# Shaping a nanobody against an AlpA family phage regulatory protein

The target, an AlpA family phage regulatory protein from Pseudomonadota: MEKELRRASKVLISKKQLLEMIPLCEHTIYNFEKQGKFPQRIALSSRKVVWDLAEVEAWIDACKHSSPAPRPGMGA

The starting binder, a 124-residue nanobody: QVQLVESGGGLVQAGGSLRLSCAASERSYNIVSMGWFRQAPGKEREFVAAIKIYSGGTDYADSVKGRFTISRDNNKNTISLQMNSLKPEDTAVYYCAARESYAPSRRAEDYDHWGQGTQVTVSS

Co-folded model of the target and the binder:
Amino acid sequence: MEKELRRASKVLISKKQLLEMIPLCEHTIYNFEKQGKFPQRIALSSRKVVWDLAEVEAWIDACKHSSPAPRPGMGA
Amino acid sequence: QVQLVESGGGLVQAGGSLRLSCAASERSYNIVSMGWFRQAPGKEREFVAAIKIYSGGTDYADSVKGRFTISRDNNKNTISLQMNSLKPEDTAVYYCAARESYAPSRRAEDYDHWGQGTQVTVSS
């Protein structure tokens, strides 16, 4: 069993990991981020971006406690 | 409506220390950062420090770096500002503020919730 030291450290996640956690397309996440409605990406290099896991988890928790989304069955 | 309540202000001698606290009246999942501004008589409200509630990332105005430390408690509804090596220039009303946008800002107009302020007076 791994020690709890890993849980005490800051964890950064990749774009692939982010998209596995949140079933939204990259375009939607990018737009939310630009509006300040999603955690800001962190540039590790010119081609590598990551996110802070604690912020992403808190964003998910906020979604769980927000008002219900509009019903998806619009029928249209 | 979220209300912010500051405490810990007072009178202190130069070189002394003071700790401010700010508590949010209720949990709000939309608040993602909190911070402190201050306003001296005849001056505009200026940024002091901010902390990202969930990551713990901090931002400090140059005038307070190394002397002030912003922190958060475990439930994330309360922040504190430890003010060390206080100078007469630090005399001001200190305001707690909260921000619902993840985009960082030092501009007072970008903060969504404000406390009533607490007076800090640093004497020679």
């Amino acid at each position: 069993m791994e020690k709890e030291l890993r849980r005490a450290s800051k964890v950064l996640i990749s774009k692939k990991q982010l998209l596995e956690m949140i079933p939204l397309c990259e375009h939607t996440i990018y737009n939310f981020e630009k509006q300040g409605k999603f955690p800001q990406r962190i540039a590790l290099s010119s081609r590598k971006v990551v996110w802070d896991l604690a912020e992403v988890e808190a964003w998910i928790d906020a979604c769980k406690h927000s008002s219900p989304a509009p019903r998806p069955g619009m029928g249209a | 409506q979220v209300q912010l309540v500051e405490s810990g202000g007072g009178l202190v001698q130069a070189g002394g220390s003071l700790r401010l606290s700010c508590a949010a009246s209720e949990r709000s999942y939309n608040i993602v950062s909190m911070g402190w501004f201050r306003q001296a008589p005849g001056k505009e409200r200026e940024f002091v420090a901010a902390i990202k509630i969930y990551s713990g990332g901090t931002d400090y105005a140059d005038s307070v770096k190394g002397r002030f430390t912003i922190s958060r408690d475990n439930n994330k509804n309360t922040i504190s500002l430890q003010m060390n090596s206080l100078k007469p220039e630090d005399t001001a009303v200190y305001y707690c503020a909260a921000r619902e946008s993840y985009a960082p800002s030092r501009r007072a107009e970008d903060y969504d919730h404000w406390g009533q302020g607490t007076q800090v007076t640093v004497s020679s």

All three binding loops reach the site. In CDR1, binder Y29 rests on the helical target residues D61, A62 and H65, with a hydrogen bond to H65. In CDR2, binder Y54 lies against target E55 and A58, and binder S55 against target D52 and E55. In CDR3, binder Y102 covers the target loop from G36 to P39 and reaches target W59, while its backbone hydrogen-bonds to that of G36.

Numbering runs sequentially along each chain, not by an antibody scheme, and all mutations are in the binder. Every structure and every effect of a mutation described here comes from prediction, not measurement.

## Design 1

What happens with Y to F at both positions 54 and 102?

Result: The pair is predicted to be harmless but brings no gain, so the starting design stays. Both rings keep their contacts, with F54 adding target A54 and F102 adding target E55. Binder S101 also gains a hydrogen bond to the backbone of target G36. Neither tyrosine hydroxyl appears essential.

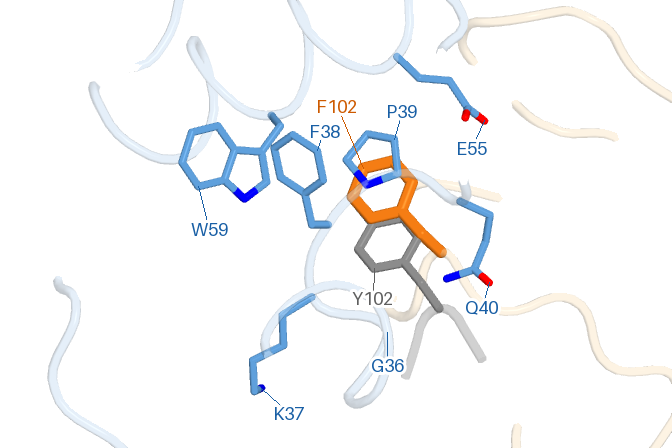
Y to F at position 102, with the old side chain gray, the new one orange, and target residues including G36 to Q40 and W59 blue. The close-ups each come from a single predicted structure, whose polar contacts are dashed; the text counts only contacts that most of the models share.

## Design 2

How does Y to G at position 54 fare?

Result: It scores below the starting design. The tyrosine lies against target E55 and A58, whereas glycine only grazes that helix. Binder K52 and S55 form new contacts with target E55, but these apparently cannot replace the ring's packing.

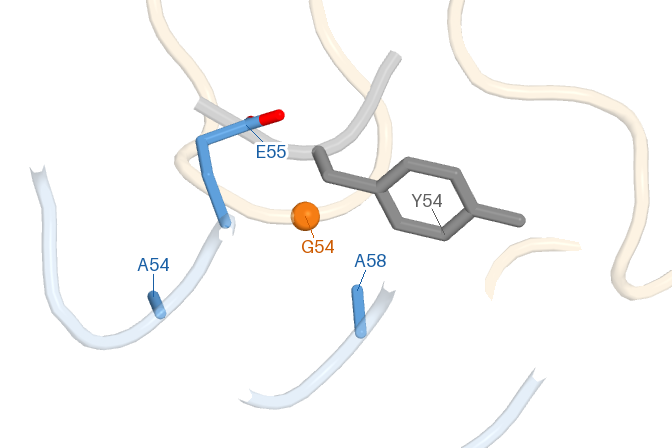
Y to G at position 54, beside target A54, E55 and A58.

## Design 3

What does S to D at position 55 do?

Result: The mutation is predicted to be very harmful. The serine sits against target D52 and E55, and with aspartate the binder has no reliable placement. Repulsion from those two acidic neighbors is a plausible cause.

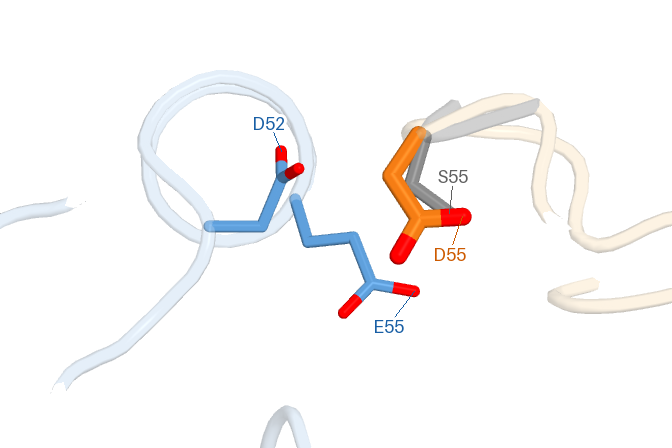
S to D at position 55, overlaid on the earlier pose near target D52 and E55.

## Design 4

What follows from A to K at position 103?

Result: This is computed to be favorable and becomes the best design so far. Alanine only brushes target G36 and Q40. Lysine lies against target K34 and G36 and hydrogen-bonds to the K34 backbone, so its longer reach probably engages a part of the target that alanine leaves unused.

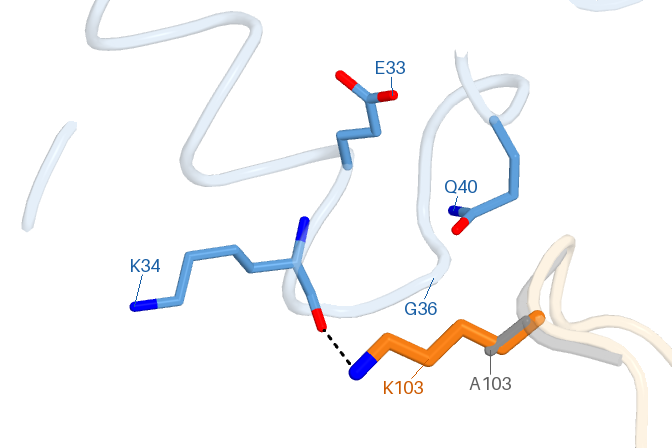
A to K at position 103, with target E33, K34, G36 and Q40.

## Design 5

With K103 in place, what about S to G at position 55 and Y to R at position 102?

Result: The design scores far below the best so far. No dependable complex emerges. The mutations remove both the serine beside target D52 and E55 and the ring covering target G36 to P39, and their effects cannot be separated here.

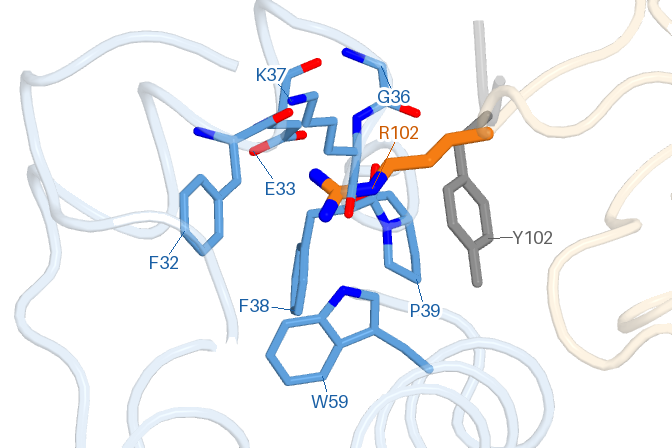
Y to R at position 102, overlaid on the earlier pose near target G36 to P39 and W59.

## Design 6

How do Y to M at position 54 and K to N at position 103 fare together?

Result: They are computed to be unfavorable and are dropped. Methionine touches target A54, E55 and A58, as tyrosine does. Asparagine keeps the hydrogen bond to target K34 but loses the packing there, and binder Y102 loses contact with target E55. The missing ring, the shorter side chain at 103, or both could be responsible.

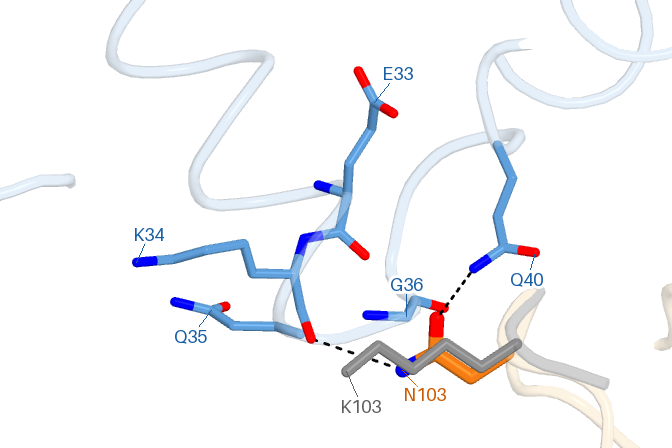
K to N at position 103, with target E33 to G36 and Q40.

## Design 7

What is the effect of S to N at position 55?

Result: It is predicted to be harmful. Asparagine still meets target D52 and E55, but the backbone hydrogen bond to target K10 disappears, as does the contact of binder Y54 with target A54. Even without a charge, a larger side chain may unsettle CDR2.

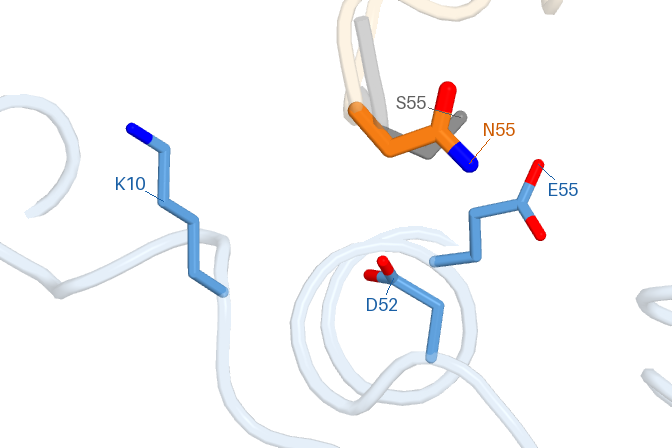
S to N at position 55, among target K10, D52 and E55.

## Design 8

What comes of Y to N at position 102?

Result: This single mutation is computed to be strongly unfavorable. Tyrosine spans target G36 to P39, E55 and W59, while the asparagine variant cannot be placed with confidence. A small polar amide probably cannot supply the broad packing surface of a ring.

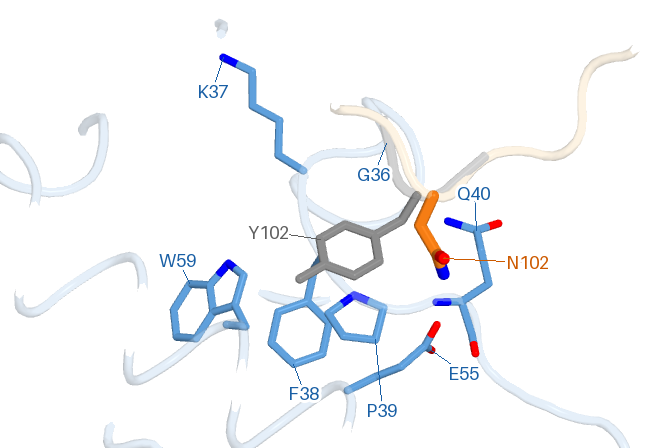
Y to N at position 102, overlaid on the earlier pose by target G36 to Q40, E55 and W59.

## Design 9

What happens with Y to F at position 102 and K to L at position 103?

Result: The pair scores above the best design so far, and both mutations are carried forward. F102 keeps the tyrosine's contacts except for target W59. L103 rests on target G36 but gives up lysine's packing and hydrogen bond with target K34. These losses do not explain the gain. Since F102 is also part of the neutral pair in design 1, leucine may be the contributor, but it is not tested alone.

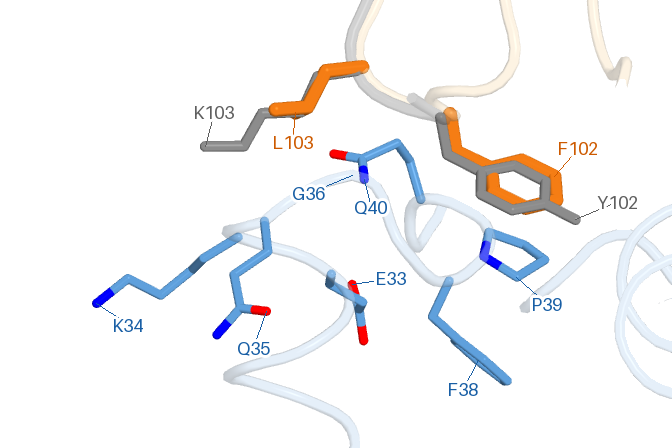
Y to F at position 102 and K to L at position 103, with target E33 to G36 and F38 to Q40.

## Design 10

How does the binder respond to Y to D at position 29?

Result: The change is predicted to be harmful. Aspartate hydrogen-bonds to target H65 but loses the tyrosine's packing against target D61, A62 and H65. A hydrogen bond alone seems insufficient, and the negative charge of nearby D61 may add a penalty.

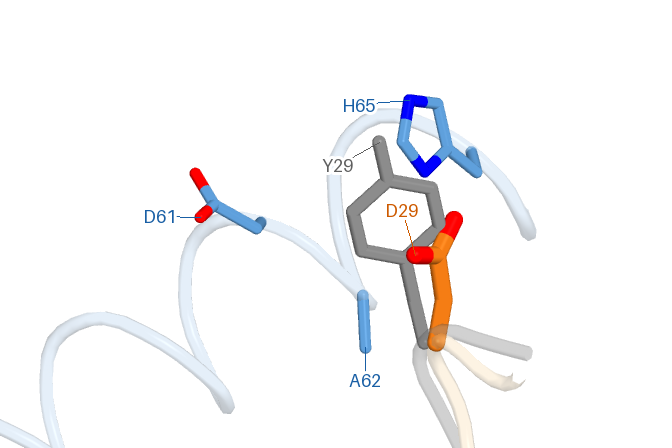
Y to D at position 29, facing target D61, A62 and H65.

## Design 11

What about S to N at position 55 with F to L at position 102?

Result: This design scores far below the best so far. Its position on the target is too uncertain to read new contacts. N55 is already unfavorable alone, and the larger drop here suggests that leucine, though hydrophobic, is a poor substitute for a ring against target G36 to P39.

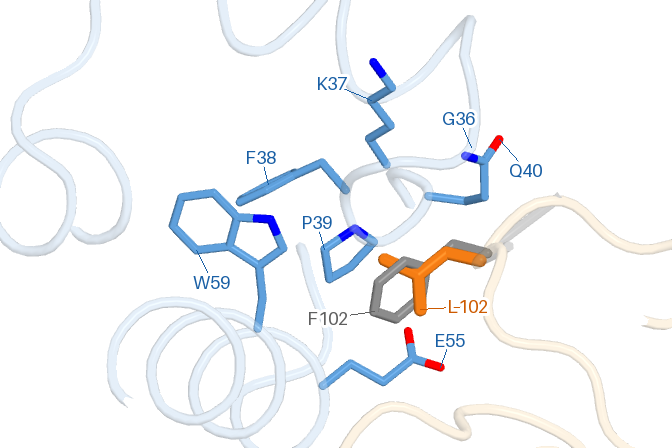
F to L at position 102, overlaid on the earlier pose by target G36 to Q40, E55 and W59.

## Design 12

What does S to K at position 101 do?

Result: It is computed to be unfavorable. Serine only skims target Q35 and G36, whereas lysine settles against G36. Binder L103 also gains target Q40, and the binder S55 backbone bonds to target K10. The added contacts leave the decline unexplained.

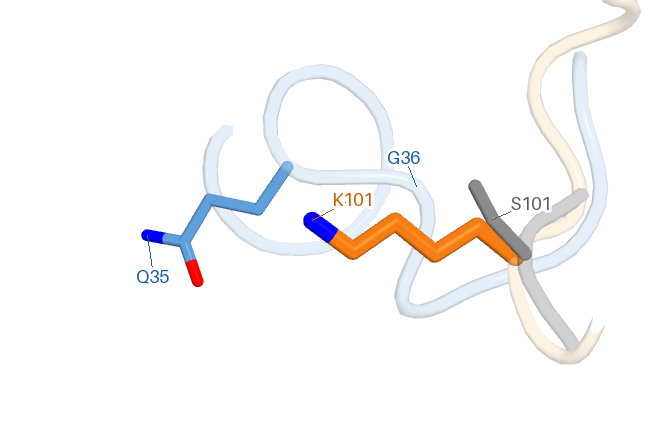
S to K at position 101, next to target Q35 and G36.

## Design 13

How do Y to N at position 29 and Y to R at position 54 turn out?

Result: Together they are predicted to be very harmful. No trustworthy arrangement of the complex remains. The two tyrosines cover helical target surface, Y29 at D61, A62 and H65 and Y54 at A54, E55 and A58. Losing both rings probably removes too much packing, though the share of each is unknown.

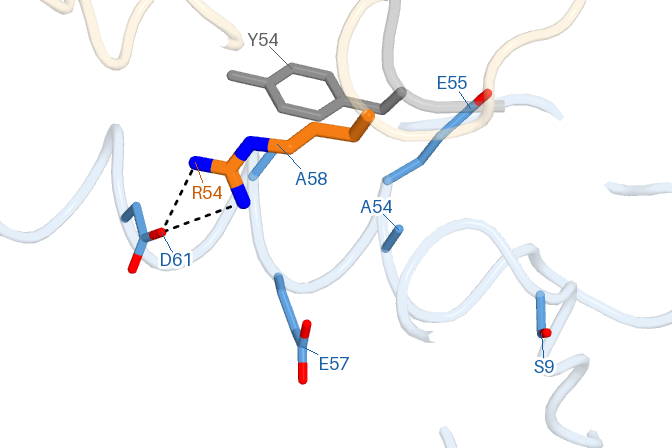
Y to R at position 54, with target residues including A54, E55 and A58.

## Design 14

What follows from N to R at position 30 and S to Y at position 33?

Result: The design scores about level with the best so far, and neither mutation is kept. Binder N30 only brushes target A62, and neither new side chain holds a lasting contact, although binder S55 gains a hydrogen bond to target E55. Both positions seem peripheral to the interface.

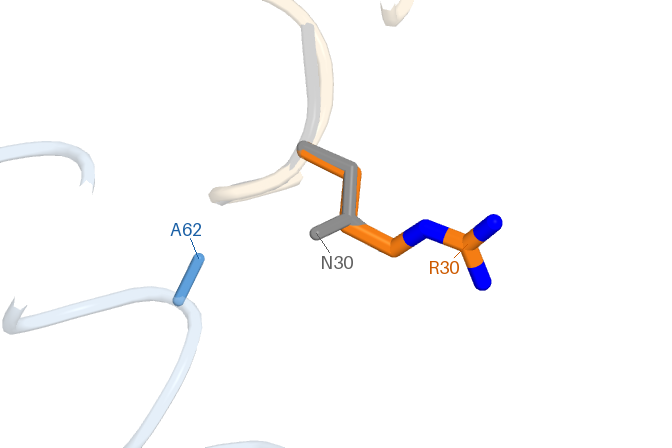
N to R at position 30, shown with target A62.

## Design 15

What is the effect of Y to I at position 29?

Result: Isoleucine scores below tyrosine. It keeps the packing against target A62 and H65 but no longer reaches target D61. As with aspartate, the shorter side chain covers less of the helix, which suggests that hydrophobicity alone is not enough.

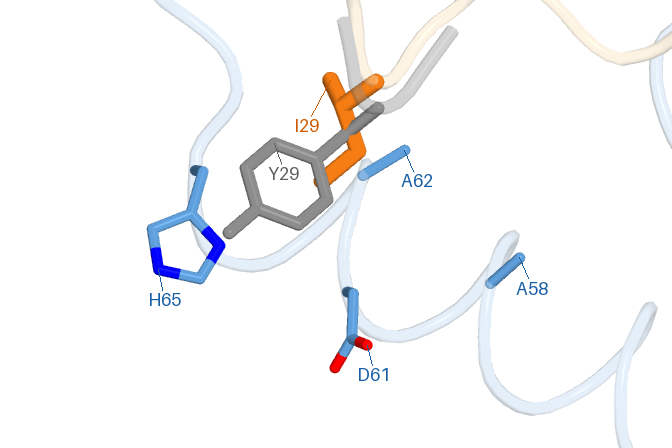
Y to I at position 29, along target A58, D61, A62 and H65.

## Design 16

What comes of K to R at position 52 and F to W at position 102?

Result: The pair is predicted to be helpful and becomes the best design so far. Where lysine hardly reaches target E55, arginine forms a salt bridge with it, and binder S55 adds a hydrogen bond to the same glutamate. W102 keeps the phenylalanine's contacts and extends to target W59. Charge pairing and the larger ring may each contribute, but neither is isolated.

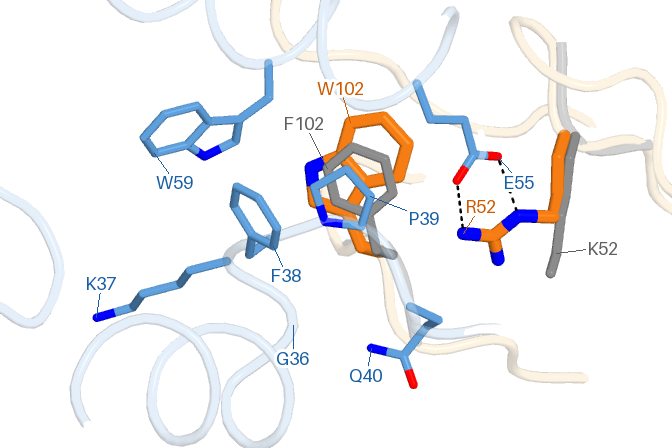
F to W at position 102 and K to R at position 52, with target G36 to Q40, E55 and W59.

## Design 17

How do S to H at position 101 and L to F at position 103 fare?

Result: The combination is computed to be unfavorable and is not kept. Unlike the lightly touching serine, H101 lies against target G36 and hydrogen-bonds to the backbone of target Q35. F103 trades leucine's contact with target G36 for one with Q40. Two added rings may fit this loop less well, but the contacts do not settle the cause.

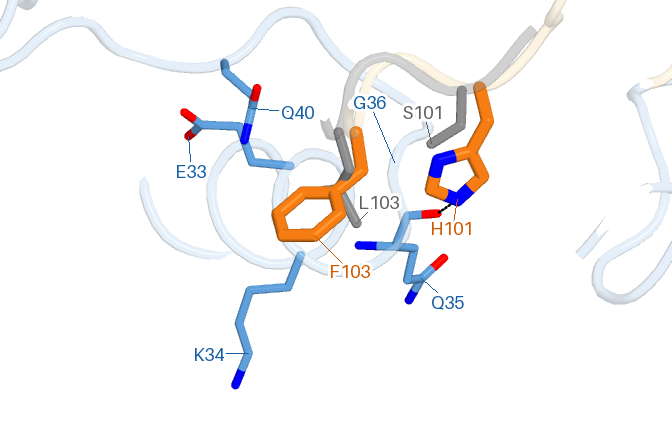
L to F at position 103 and S to H at position 101, with target E33 to G36 and Q40.

## The final design

Design 16 is the best overall, and its sequence is: QVQLVESGGGLVQAGGSLRLSCAASERSYNIVSMGWFRQAPGKEREFVAAIRIYSGGTDYADSVKGRFTISRDNNKNTISLQMNSLKPEDTAVYYCAARESWLPSRRAEDYDHWGQGTQVTVSS

Relative to the start, it carries K to R at position 52, Y to W at position 102 and A to L at position 103. It scores far above the starting design, and its interface is predicted with confidence.

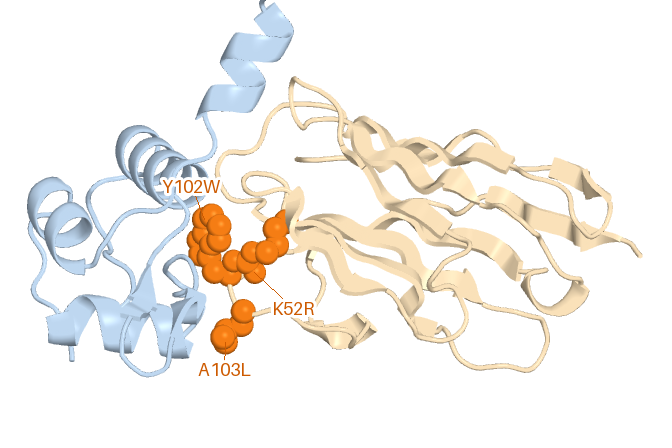
The whole final complex, with the target pale blue, the binder pale orange and the side chains that differ from the start as orange spheres.

## What does this target want from a binder?

The predictions favor three aromatic anchors. Binder position 102 needs a ring over target G36 to P39: tyrosine, phenylalanine and tryptophan all serve, and the best design has tryptophan reaching target W59. Position 29 favors tyrosine against target D61, A62 and H65. Position 54 favors tyrosine, or apparently phenylalanine, against target A54, E55 and A58.

Around these anchors, the favored design meets target E55 with arginine at binder position 52 and a small serine at 55. At binder position 103, lysine is favored over alanine, and the highest-scoring designs place leucine against target G36.

The predictions argue against removing any of the three rings, and against asparagine or especially aspartate at binder position 55. Both designs with a larger residue at 101 score lower, while enlarging 30 and 33 brings no gain. Extra contacts and hydrogen bonds do not by themselves ensure better predicted binding.